# Designing a minibinder against an ant RecA family protein

The target is a RecA family profile 1 domain-containing protein from Formicidae.

Target sequence: MVKLNADVHPSLSETITENLRRRNIVTIVDFISTNPIKLTNITGLLHTDVLQMKHYILKKFGGVKKNATQLLVIERNVIPTSVTCLDELLRGGLYPGQLCELCGPRASGKTQLCFTIAANVASRSGGIVWYFDTKKDFCRLRYEGIMRARNFEPKIIKDALRSTKIYQARSSYELVQVLRQSVTLCKQEQNEASFEERKILLVIIDSLPAIIFKVPRNAQQSDNQTTYELEDLAEVCRFLTMEYQAVIITVNLLSQWNSSEQTNAANITPALGKYWANIPATRLLITRLHGETRKINVWKDLRLIENSSCTVTINDIGVTS

Starting binder sequence: DDDDDKRLLRYYRRNGKDIYIYRDDDGNIFIYIIDDDGNVEVILIPKFDGYYWVLRLKGKLER

In silico complex, binder last:
Amino acid sequence: MVKLNADVHPSLSETITENLRRRNIVTIVDFISTNPIKLTNITGLLHTDVLQMKHYILKKFGGVKKNATQLLVIERNVIPTSVTCLDELLRGGLYPGQLCELCGPRASGKTQLCFTIAANVASRSGGIVWYFDTKKDFCRLRYEGIMRARNFEPKIIKDALRSTKIYQARSSYELVQVLRQSVTLCKQEQNEASFEERKILLVIIDSLPAIIFKVPRNAQQSDNQTTYELEDLAEVCRFLTMEYQAVIITVNLLSQWNSSEQTNAANITPALGKYWANIPATRLLITRLHGETRKINVWKDLRLIENSSCTVTINDIGVTS
Amino acid sequence: DDDDDKRLLRYYRRNGKDIYIYRDDDGNIFIYIIDDDGNVEVILIPKFDGYYWVLRLKGKLER
């Protein structure tokens, strides 16, 4: 491993490097993975300087801003959503190995967008959709209707329906358990498969708040349990994205208040708290404009232009530009 | 201080390589890919500035 020295970064003097070494921070991996506040305390450098050093080292030694797609030594294939303006907004569509969160108020069209994307993926050769329906909102008739209205051939519709696995999870524990079991099944399938084309896996969780907030909180025990449940979910999602190049779509609601302060000029945040807010690579905000028209904003994504948007319509062919 | 910071999430063997996946308390993912010849690939996936960064390093196990 590359050891820390002044060649790694000019600010790594012999004194600073020795102080780091005394705390078992010897390599660039150790430095990058150590909490910035701990590094500030050890080195005496400013917090902003430590962050800039991490960024510099990541760029110098081949760090790239992207998902774990390169872990499989396979070129990333962008998955179109089949919604033209959304695909343009996302610079091609959904990226295998990433988690995308859809946020918006009730009836903003999040489920309809999920059906539209799922239909497009399931109709592709090798496409597999795992749909976790936590609100009992999945409608096979509507899902099939989208495919028919898009003029899919009957055989393609039949195969797409067969490639769509619907799971009705009643709790966060059940959701994580089914996801872990599904990983095991994917391993067995991979071992039996020849050198054929890779499968495209789309995982949809519609929605997380419906199962995270289902149990009334009582005492501190509820808060600790919610945190562990979200950590377990993030772990299995990260594994699916890294190992199987899955695209994961999670559906979330909005929280209008920060309960600690009342400064508010429309403090809208994603539901599920601060831990989960940092997990999705991409966050889209879907809001109603008028009639069947919706606006989709890029709320968070450091690669895309923040707050860029497009307008879509919900109709019998699903979500369209 | 410490070696206990990382929790082993998964171990498996694929294509003649041992793959160890760890997570630490800060949410960094470490993937160690070790072949039968002792060649090691370390993949660090920190979340920094809201991006997932992939840092891939190659080496050989020291004795």

All structures and outcomes here are computed predictions, and none has been confirmed by experiment.

## Binder strands 3, 4 and 5

What does D26T+I29D+K47S do to the starting binder?

Prediction: It is a predicted loss, so the start remains the reference, the best design so far. The substitutions remove charges from a loop and strand 4 and add one to strand 3. Neither design is placed reliably on the target, so contacts cannot explain the result.

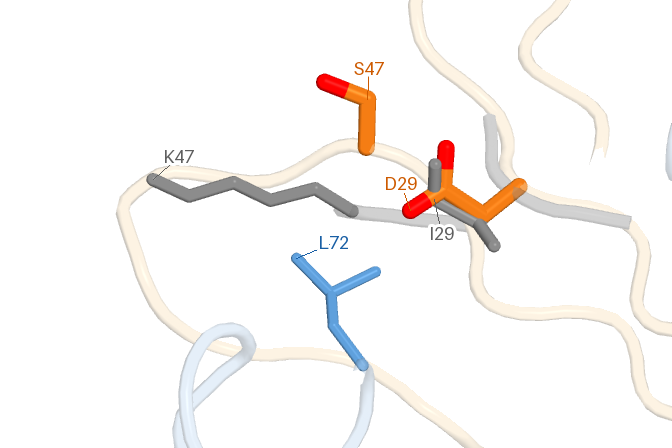
Binder substitutions I29D+K47S with target L72, showing old side chains in gray, new ones in orange and target residues in blue. The close-ups each come from a single predicted structure, whose polar contacts are dashed; the text goes by what most predictions agree on, which may be fewer bonds.

How does L57Q, on binder strand 5, compare with the reference?

Prediction: This candidate is predicted to be damaging and is dropped. A polar amide replaces a hydrophobic side chain, but the binder's position is uncertain with either.

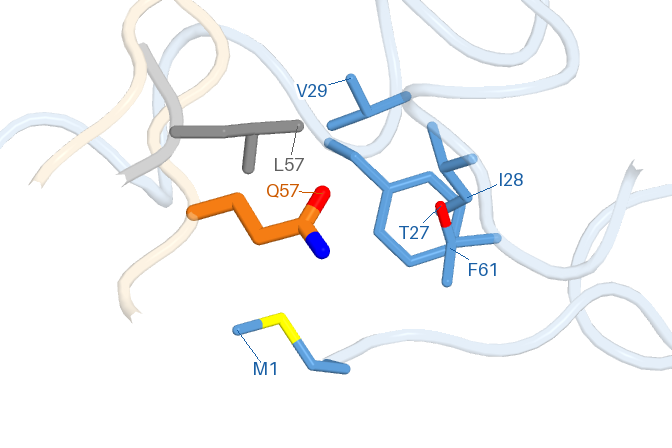
Binder substitution L57Q with target M1, T27, I28, V29 and F61.

What follows from N28L, on binder strand 3?

Prediction: A loss is predicted, and the reference stands. The opposite kind of exchange, amide to hydrocarbon, also yields no dependable complex to interpret.

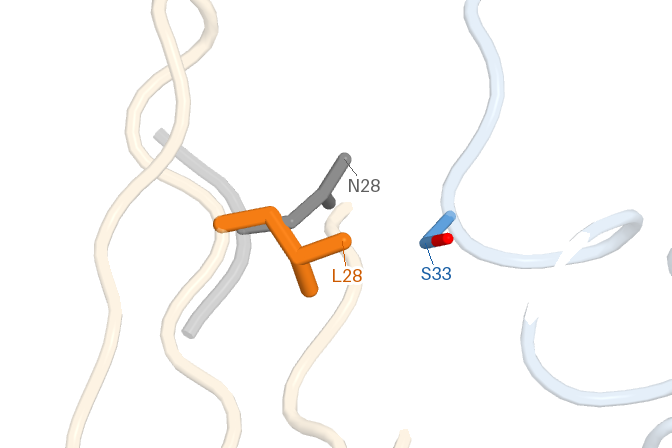
Binder substitution N28L with target S33, the old binder overlaid on the new pose.

How does the binder fare with I31F+Y51D?

Prediction: The pair is predicted to be damaging and is set aside. Strand 3 gains an aromatic ring while strand 5 trades one for an acid. With the binding mode unresolved, neither can be singled out.

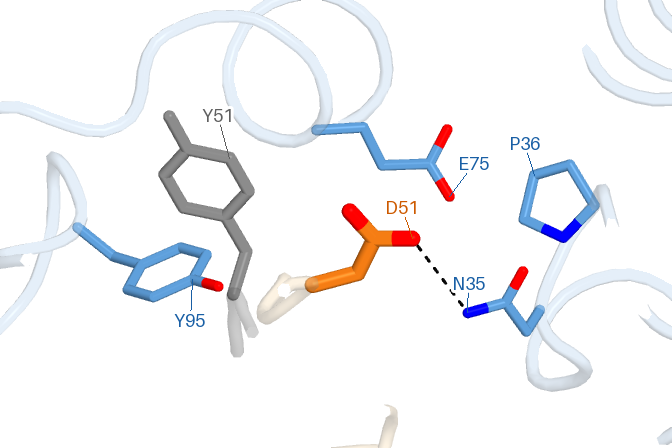
Binder substitution Y51D with target N35, P36, E75 and Y95, the old binder overlaid on the new pose.

What is the effect of F48S, on binder strand 4?

Prediction: The result is a predicted loss, leaving the reference unchanged. A small polar side chain replaces the ring, and the binder still finds no convincing site.

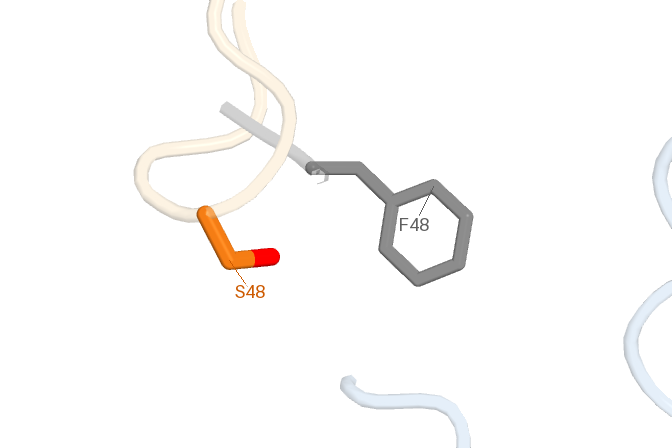
Binder substitution F48S, with no target residue near enough to be drawn.

And what of F48L, at the same position?

Prediction: F48L is predicted to be advantageous and becomes the reference. The binder now has a credible placement, with L48 against the helical target residues K54, H55 and L58. Leucine plausibly suits this patch because it can meet both another leucine and the hydrocarbon stem of a lysine. Serine may offer too little nonpolar surface, and phenylalanine the wrong shape.

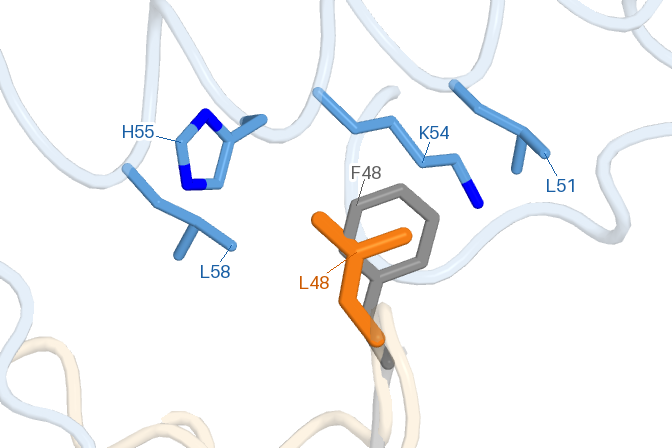
Binder substitution F48L with target L51, K54, H55 and L58, the old binder overlaid on the new pose.

## Around the target's N-terminus, V29 and K65

What happens when the binder takes on Y51E+L57Q, both on strand 5?

Prediction: This is a large predicted gain, and both substitutions are carried forward. Binder Y51 rests against target K65; E51 keeps that contact and adds a salt bridge. Binder L57 touches only target I28, whereas Q57 also reaches M1 and V29 and hydrogen-bonds to the backbone of V2, which a leucine side chain cannot do.

The binder shifts too. Its L44 now meets target S33, its L55 meets target I28, and its K58 forms a main-chain hydrogen bond with target M1. This candidate does not separate the two substitutions. Since L57Q alone is a predicted loss in the starting binder, any benefit of glutamine probably depends on the rest of the design.

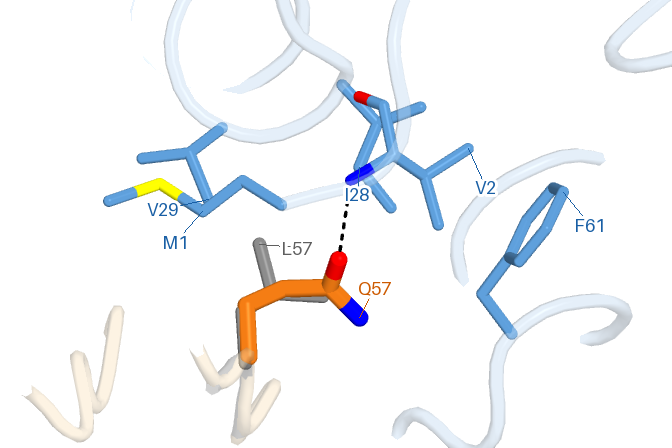
Binder substitution L57Q with target M1, V2, I28, V29 and F61, the old binder overlaid on the new pose.

Where does D26S+N28M+L44I leave the binder?

Prediction: The combination is predicted to be damaging and is not kept. Binder loop residue D26 hydrogen-bonds to target N35, while S26 has no lasting contact. On strand 3, binder M28 still touches target S33 but lacks the hydrogen bond that N28 makes to its backbone. On strand 4, binder I44 keeps target V29 and I32 but loses S33.

A new contact between binder P46 and target L58 evidently does not compensate. The two missing hydrogen bonds are a likely cause, though the altered branching at position 44 could also matter.

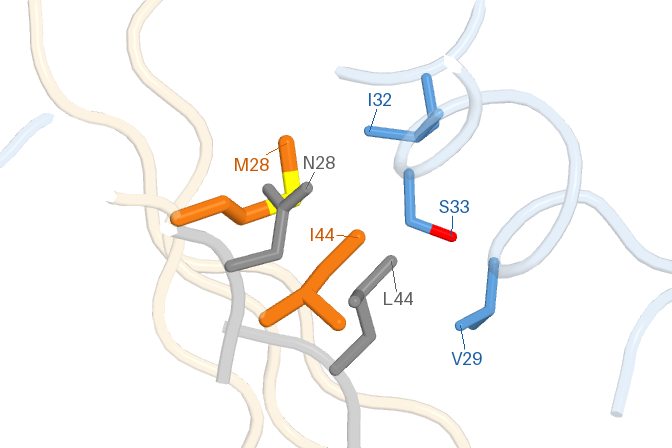
Binder substitutions N28M+L44I with target V29, I32 and S33.

What comes of E51D+V54W, on binder strand 5?

Prediction: A large loss is predicted, so the reference stays. There, binder E51 forms its salt bridge with target K65, while binder V54 pairs its backbone with target V64 and leans on K66. The candidate can no longer be placed reliably. Aspartate may be too short for the salt bridge, or tryptophan may crowd the paired backbones, but neither idea is tested separately.

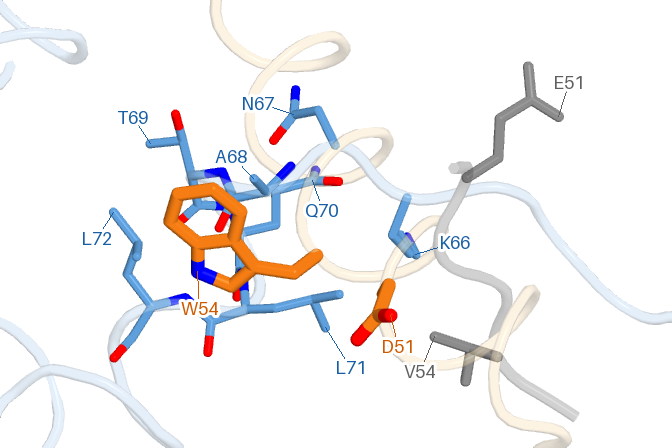
Binder substitutions E51D+V54W, overlaid on the reference pose, with target residues K66 through L72.

## Around target I28 and L58

How does the binder respond to I31A+L55Y?

Prediction: The pair is predicted to be severely damaging and is discarded. On strand 3, binder I31 only grazes target I74, and A31 makes no persistent contact. On strand 5, binder L55 sits among the hydrophobic target residues I28, L58 and F61; Y55 keeps these and adds V29.

Nearby, however, binder Q57 loses target I28 and its bond to the V2 backbone, and binder K58 loses its bond to target M1. The larger, more polar tyrosine may push this end of the strand out of place, although alanine could also weaken the binder's own fold.

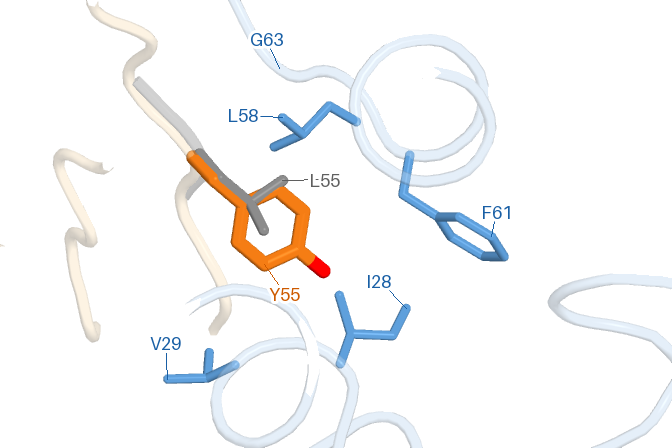
Binder substitution L55Y with target I28, V29, L58, F61 and G63, the old binder overlaid on the new pose.

What if L48F+Q57L restores two of the binder's starting residues?

Prediction: The outcome is a large predicted loss, and neither is retained. Binder L48 touches target K54 and H55 in the reference, and F48 adds L51 and L58. Binder L57 keeps target M1 and I28 but gives up V29 and the bond to V2. The binder moves, separating its Y52 from target L71 and its L55 from target I28, and breaking the bond between its K58 and target M1. The ring's wider reach apparently cannot offset these losses along strand 5.

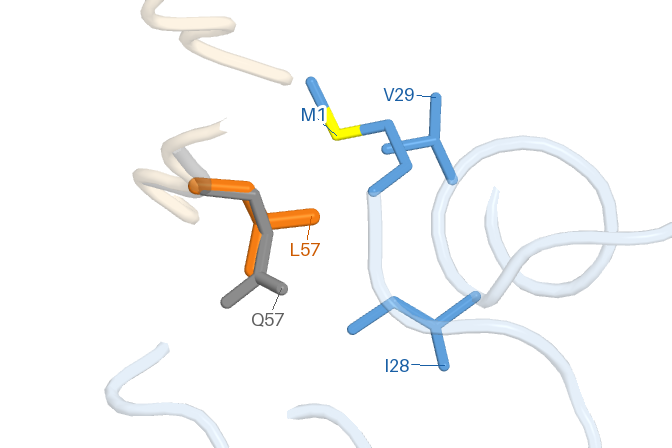
Binder substitution Q57L with target M1, I28 and V29, the old binder overlaid on the new pose.

What does L48F do to the binder by itself?

Prediction: It is predicted to be damaging, though less so than the pair, and L48 stays. The ring keeps target K54 and H55 and adds L58, but the binder shifts, suggesting that the extra bulk fits less comfortably. Because the previous candidate differs only by Q57L, its deeper loss supports a contribution from binder Q57 in this setting.

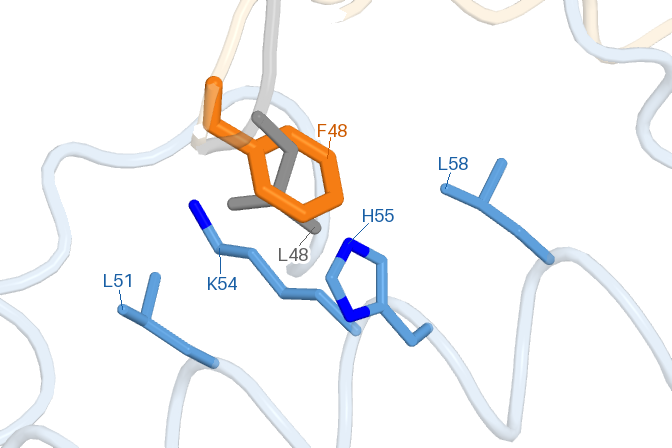
Binder substitution L48F with target L51, K54, H55 and L58, the old binder overlaid on the new pose.

## Binder strand 1 and the contact with target I32

How does R7E+V40L+P46T compare with the reference?

Prediction: This candidate is a predicted gain and becomes the reference. Binder R7 on strand 1 and V40 on strand 4 have no stable target partners, whereas E7 brushes target R91 and L40 brushes target M1. Binder T46 lies against target I32, just as P46 does.

Such small contact changes do little to explain the gain. Glutamate may complement the arginine's charge, and threonine generally suits a strand better than proline, but no single substitution can take the credit.

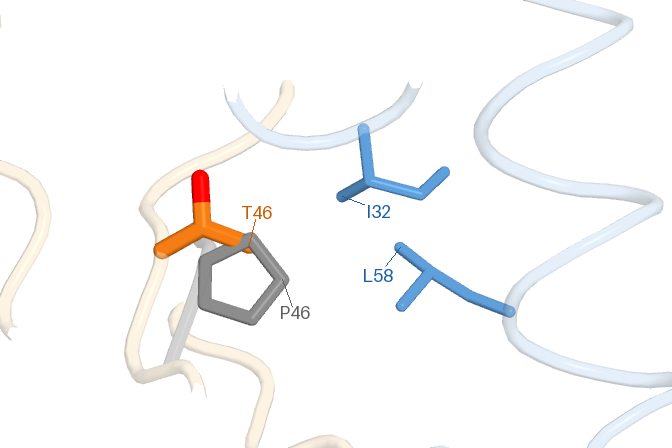
Binder substitution P46T with target I32 and L58.

What is the effect of R13D+T46L+V54T on the binder?

Prediction: It is predicted to be strongly damaging, and the reference holds. Beforehand, binder R13 on strand 1 just reaches target M242, binder T46 meets target I32, and binder V54 engages target V64 and K66. Afterward there is no trustworthy placement to compare. Both candidates that alter V54 end this way, which hints that valine matters, but each carries other substitutions.

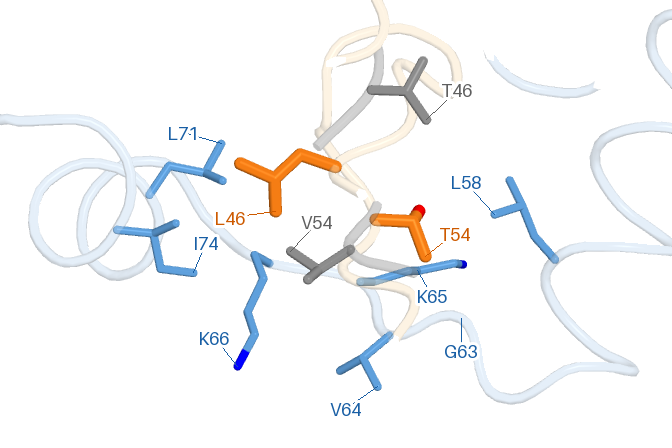
Binder substitutions T46L+V54T, overlaid on the reference pose, with target residues including L58, V64, K65, K66 and L71.

## The whole interface

The best design carries R7E+V40L+P46T+F48L+Y51E+L57Q. It is a large predicted gain over the start and has a confidently modelled interface.

Final binder sequence: DDDDDKELLRYYRRNGKDIYIYRDDDGNIFIYIIDDDGNLEVILITKLDGEYWVLRQKGKLER

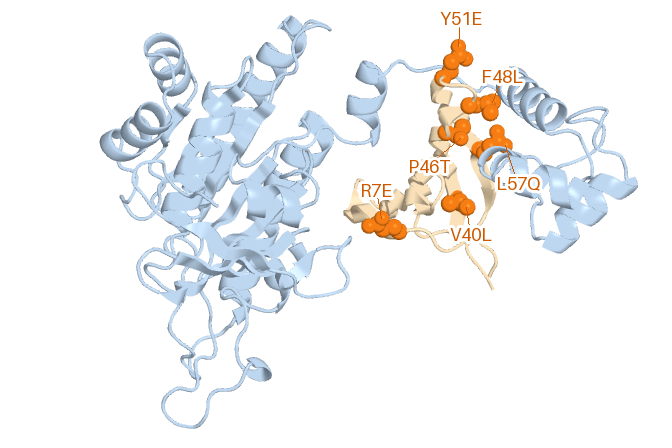
The final complex, with the target in pale blue, the binder in pale orange and side chains that differ from the start as orange spheres.

The predictions favor a binder strand held by main-chain hydrogen bonds, with Y52, V54 and K58 paired to target K66, V64 and M1, respectively. Along that strand, they favor glutamate at 51 beside target K65, together with glutamine at 57 to reach the target's V2 backbone. Between them, binder W53 and L55 cover a largely nonpolar surface that includes target I28, L58, F61 and V64.

On strand 4, the preferred design has leucine at 48 against target K54 and H55, leucine at 44 over target V29, I32 and S33, and threonine at 46 on target I32. Short polar binder residues D26, N28 and D49 supply hydrogen bonds to target N35, S33 and H55.

The predictions disfavor serine or phenylalanine at binder position 48 and a return to leucine at 57. Less certainly, because the substitutions come in groups, they also disfavor tyrosine at 55, aspartate at 51, replacing V54, and removing the hydrogen bonds at 26 and 28. Overall, they favor side chains that preserve the backbone pairing over bulkier ones that simply touch more of the target.